The surface this binder covers is a long, mostly helical face of ribonuclease P from Listeria, with leucines and aromatic side chains set among glutamates and arginines. The target sequence, which may be a single domain of the protein, is: MRAEEWLEQDLRQLERAEQEALEILRQGWQGSRANGFHHYIEDVQLEESRAWEKGFAQRQTNLEQARSEQTKSLFHLENQQQALQKEWTAYESH

The starting design is a 78-residue minibinder with two helices: NEEEETEEEELEELLKEKIKLRIARFSKFASKAYEDIKELEASEGSEDAQEEAELMSKALEKATKVNSEIAKKIAKRQ

All structures and binding outcomes here are computed, with no affinity measurements behind them. Each mutant carries one substitution in the binder and is compared with the parent sequence, meaning the best design up to that point.

The predicted effect of K62R on binding is neutral. Lysine on the binder's second helix forms a salt bridge with target E20, whereas arginine gives up that pairing and only grazes target I24. The bridge appears dispensable, and the parent sequence stays as it is.

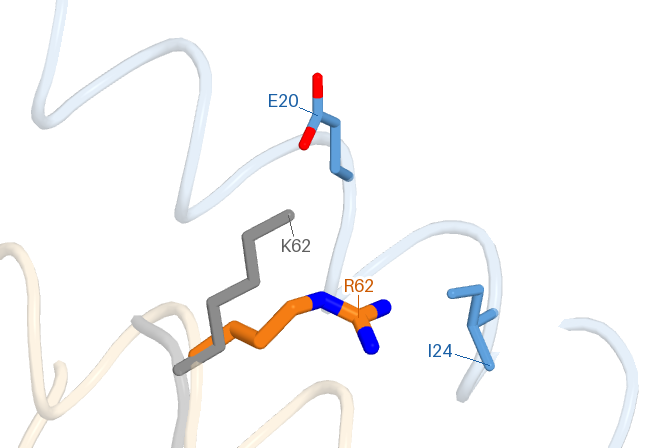
K62R beside target E20 and I24, with the old side chain in gray, the new one in orange and target residues in blue. Throughout, dashed lines are the polar contacts of just the one model drawn; the text counts only contacts that most of the models share.

Once F29Y is introduced, the modelled interaction with the target strengthens. Phenylalanine on the first helix packs against target L22, L25, W29 and F37. Tyrosine keeps L22, trades the others for target E18, I41 and V44, and forms a hydrogen bond with target Q45. A ring tipped with a hydroxyl probably suits this mix of nonpolar and polar neighbors. This mutant becomes the parent sequence.

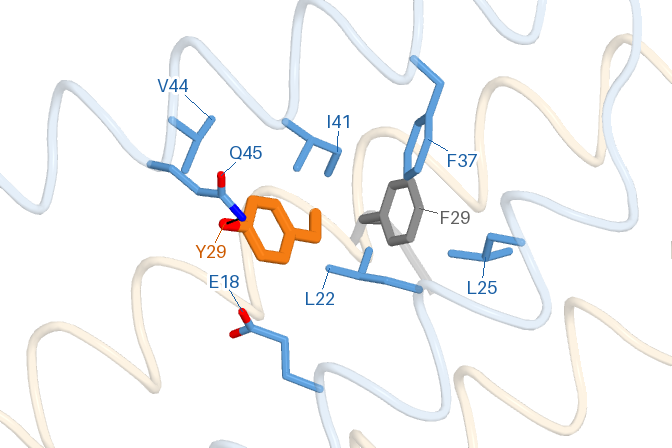
F29Y among target E18, L22, L25, F37, I41, V44 and Q45.

L14F, when compared with the parent sequence, produces much looser predicted binding. Leucine on the first helix sits against target W52, F56 and R59. Phenylalanine keeps both aromatic neighbors and reaches target G55 but leaves R59, and farther along the helix binder K28 loses contacts. The larger, rigid ring may fit this site poorly, so leucine stays.

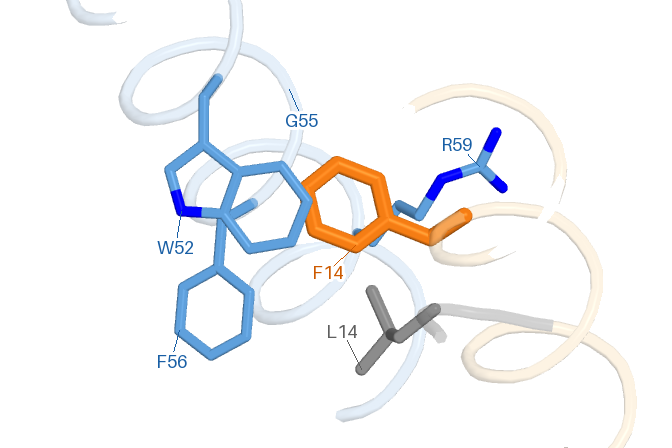
L14F with target W52, G55, F56 and R59.

The K18F mutant is expected to bind the target less well and is set aside. Lysine on the first helix lies against target L11 and W52, and phenylalanine keeps both while adding target E48. These contacts do not explain the loss, although a flexible, positive side chain may be more comfortable near a glutamate.

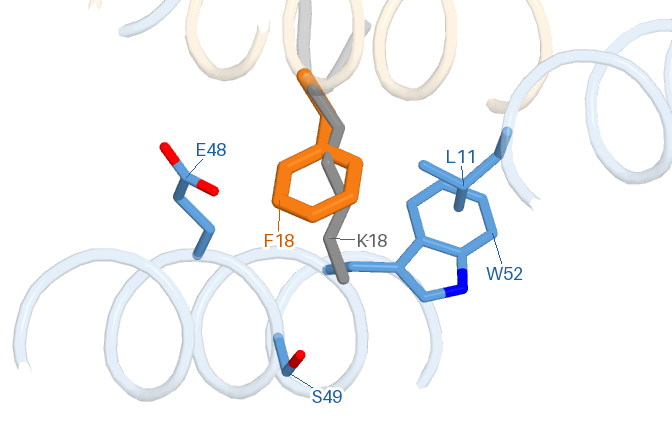
K18F near target L11, E48 and W52, with the old binder laid onto the new pose.

The computed effect of R25W is detrimental. Arginine, midway along the first helix, forms salt bridges with target E18 and E48 and packs against target V44 and Q45. Tryptophan preserves that packing but neither bridge, which suggests that bulk cannot replace the charge pairing. Arginine is retained.

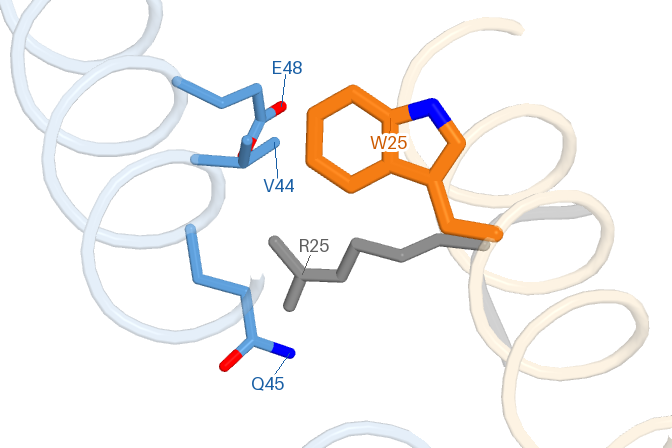
R25W with target V44, Q45 and E48, the old binder laid onto the new pose.

With E12D, the predicted interaction persists essentially unaltered. Both acids touch target L7 from the first helix. Aspartate also lies near the like charge of target E4, at no evident cost, and the parent sequence stands.

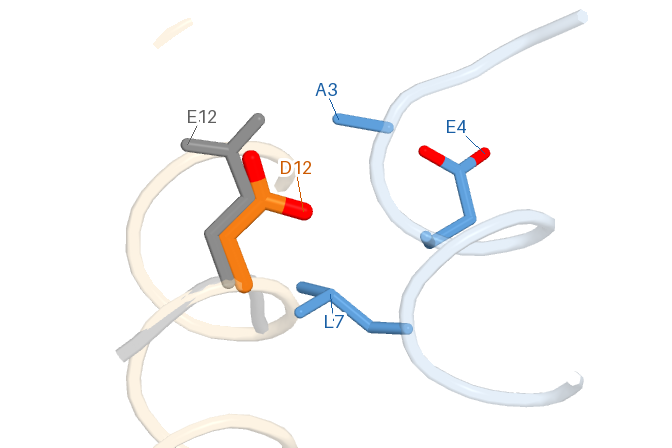
E12D beside target A3, E4 and L7.

K32V produces modelled binding equivalent to the parent's and is not adopted. Lysine on the first helix rests on target F37 and Y40, while valine rests on target W29 and F37. Exchanging one aromatic partner for another seems an even trade, with no need for the charge.

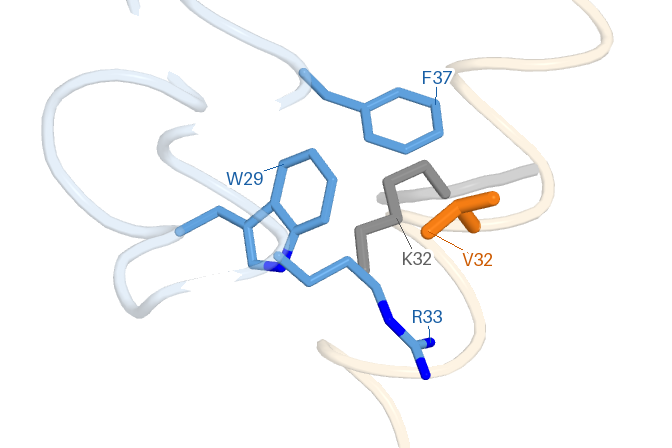
K32V near target W29, R33 and F37, with the old binder laid onto the new pose.

The R25K mutant is predicted to bind far worse. Lysine keeps the positive charge, yet loses both of arginine's salt bridges and touches only target V44. Together with the tryptophan result, this points to a need for arginine's reach and broad guanidinium group, which can engage two glutamates at once. Arginine again stays.

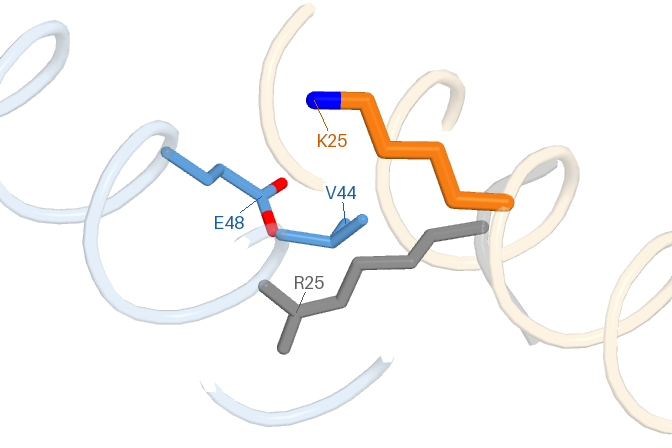
R25K with target V44 and E48, the old binder laid onto the new pose.

The effect of A59G is computed to be neutral. Alanine on the second helix packs against target A21 and I24, which glycine hardly reaches. The methyl group apparently contributes little, and the parent sequence is unchanged.

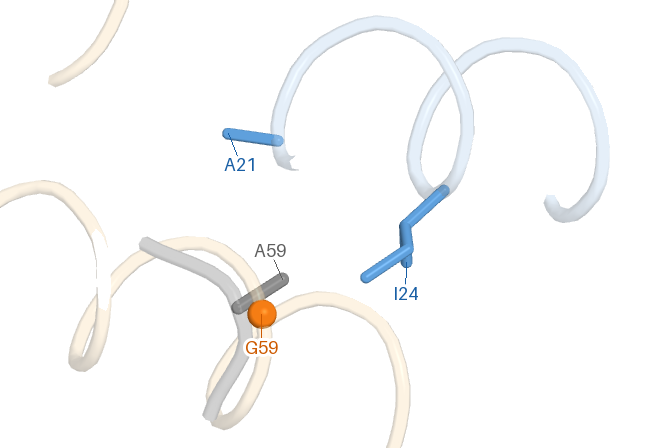
A59G opposite target A21 and I24.

Once N67H is introduced, the predicted interaction weakens. Asparagine and histidine both contact target L14 from the second helix, so the local contacts offer no clear explanation. Elsewhere, binder L21, R25 and K28 each lose some packing, perhaps because the ring nudges the binder's seating. Asparagine is kept.

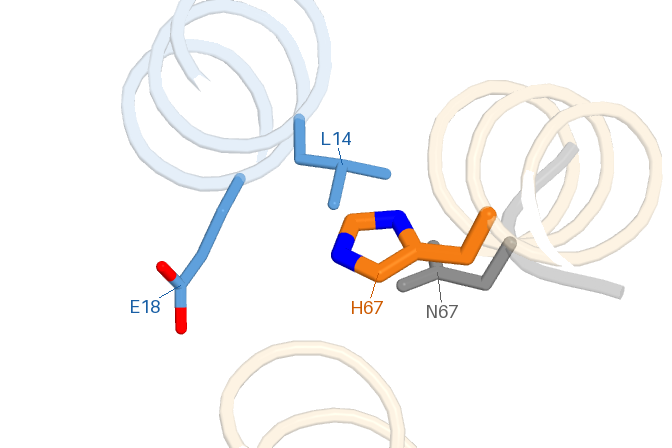
N67H near target L14 and E18.

A59M gives predicted binding on a par with the parent sequence and is not carried forward. Methionine leaves alanine's partners, target A21 and I24, for target G28. With glycine also tolerated, this position seems fairly indifferent to size.

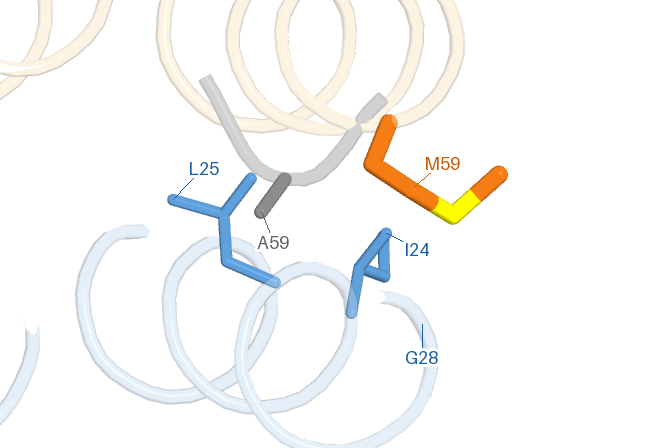
A59M with target I24, L25 and G28, the old binder laid onto the new pose.

The E44R mutant is expected to bind about equally well. The position lies in the loop between the binder's helices, and neither residue makes lasting contact with the target. That probably explains why reversing the charge matters so little, and glutamate remains.

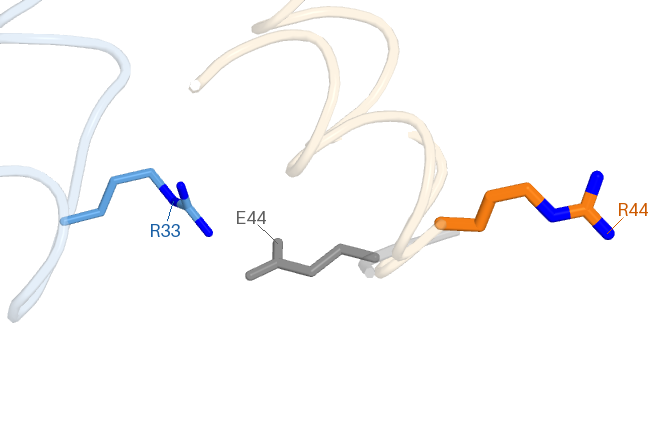
E44R shown with target R33.

The predicted effect of Y29N is severely detrimental. Tyrosine packs against target E18, L22, I41 and V44 and hydrogen-bonds to target Q45, but with asparagine no reliable bound arrangement emerges, leaving no new contacts to compare. Since phenylalanine also supports a modelled complex, the ring is likely the foundation and the hydroxyl a refinement. Tyrosine stays.

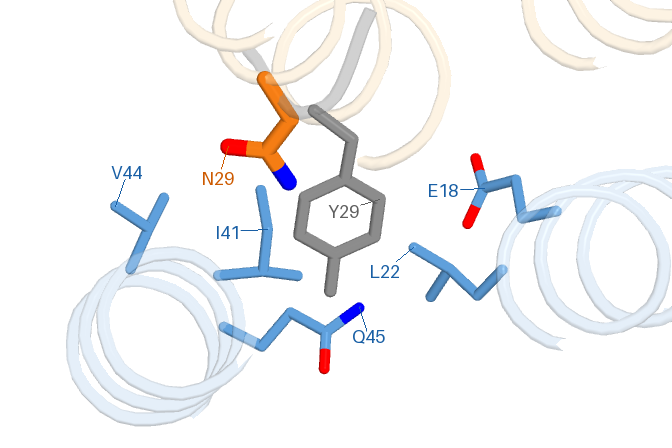
Y29N shown with target E18, L22, I41, V44 and Q45.

After K32R, the computed interaction is much the same. Arginine preserves lysine's packing on target F37 and Y40 and adds a hydrogen bond to the backbone of target G36. An extra hydrogen bond need not pay, possibly because water can satisfy the same groups. The parent keeps lysine.

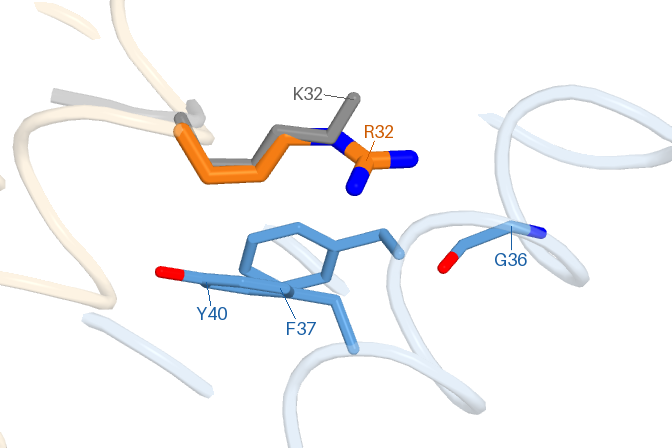
K32R beside target G36, F37 and Y40.

I19S, set against the parent sequence, yields equivalent predicted binding. Isoleucine on the first helix packs against target L7, L11 and L14, while serine merely brushes the last two. Losing this much nonpolar contact would ordinarily be costly, and the contacts do not show why it is tolerated. Isoleucine remains.

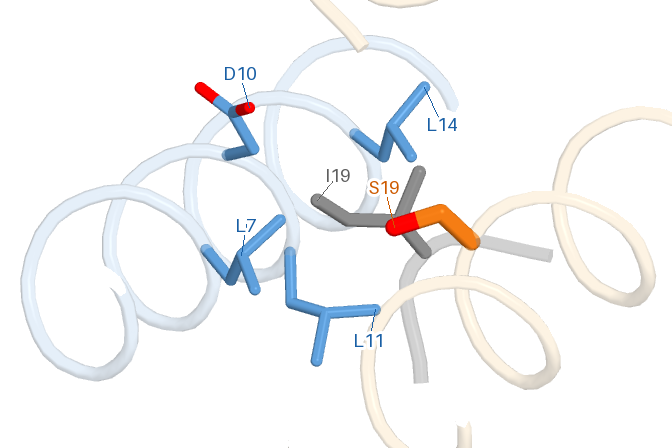
I19S facing target L7, D10, L11 and L14.

The E17V mutant binds about as well as its parent in the model and is not adopted. Glutamate on the first helix forms a salt bridge with target R59, whereas valine packs against target W52. The new nonpolar contact may offset the lost ion pair.

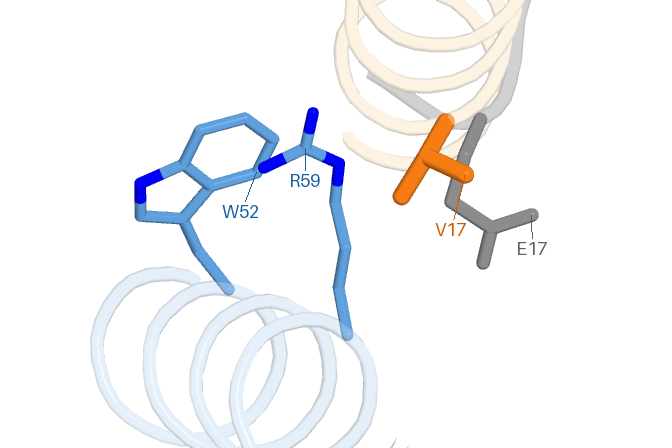
E17V with target W52 and R59.

The effect of L21E on predicted binding is strongly detrimental. Leucine on the first helix packs against target E48 and W52. Glutamate loses that packing and brings a negative charge close to E48, while binder K28 loses contacts too. Repulsion and lost packing probably compound each other, so leucine is retained.

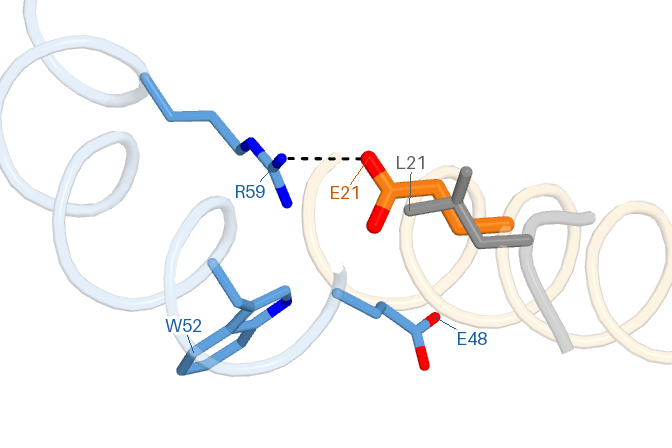
L21E near target E48, W52 and R59.

Once D36M is introduced, the computed interaction strengthens. Aspartate, late in the first helix, touches only target W29 in the parent, whereas methionine packs against target W29, R33 and F37. The binder also shifts, bringing its E52 against target W29 and into a salt bridge with target R33. A long, flexible, nonpolar side chain plausibly suits this aromatic patch, though the shift may contribute. The mutant, carrying both F29Y and D36M, becomes the parent sequence.

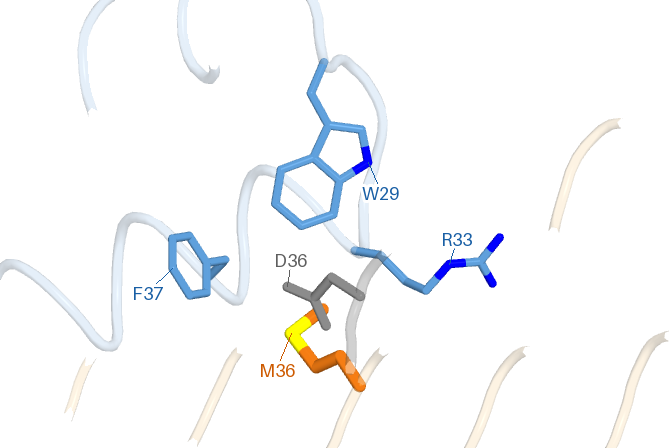
D36M with target W29, R33 and F37.

L14F, when compared with this new parent sequence, produces looser predicted binding. Phenylalanine again keeps target W52 and F56 and loses target R59, and distant binder E52 loses its packing on target W29 and its bridge to target R33. A penalty in both backgrounds suggests that leucine is the better shape here, and it stays.

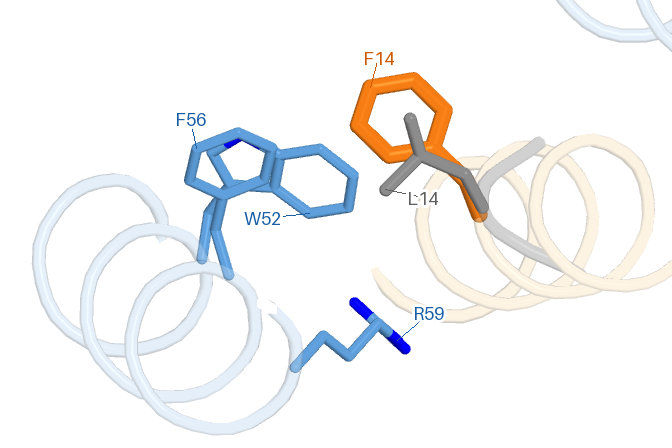
L14F in the D36M background, with target W52, F56 and R59.

The best design overall carries F29Y and D36M. It is predicted to bind far better than the starting design, with a confidently modelled interface. Its sequence is: NEEEETEEEELEELLKEKIKLRIARFSKYASKAYEMIKELEASEGSEDAQEEAELMSKALEKATKVNSEIAKKIAKRQ

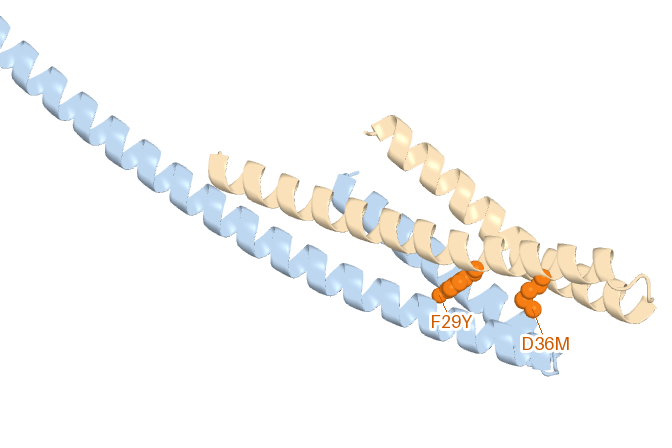
The whole final complex, with the target in pale blue, the binder in pale orange and the side chains changed by F29Y and D36M as orange spheres.

For this target, the predictions favor an interface carried largely by the binder's first helix. They favor leucine at binder positions 14 and 21, both against target W52, and lysine over phenylalanine at 18. Position 25 does best with arginine, which pairs with target E15, E18 and E48 in the final model. Position 29 prefers tyrosine, packing on target I41 and V44 and hydrogen-bonding to target E18 and Q45, and position 36 prefers methionine beside target W29 and F37. On the second helix, asparagine is preferred to histidine at 67.

Binder positions 12, 17, 19, 32, 44, 59 and 62 tolerate the substitutions tried without a predicted gain. The predictions argue against large rings at binder positions 14, 18 and 25, an acid at 21 facing target E48, lysine as a stand-in for arginine at 25, and a small polar residue in place of the ring at 29.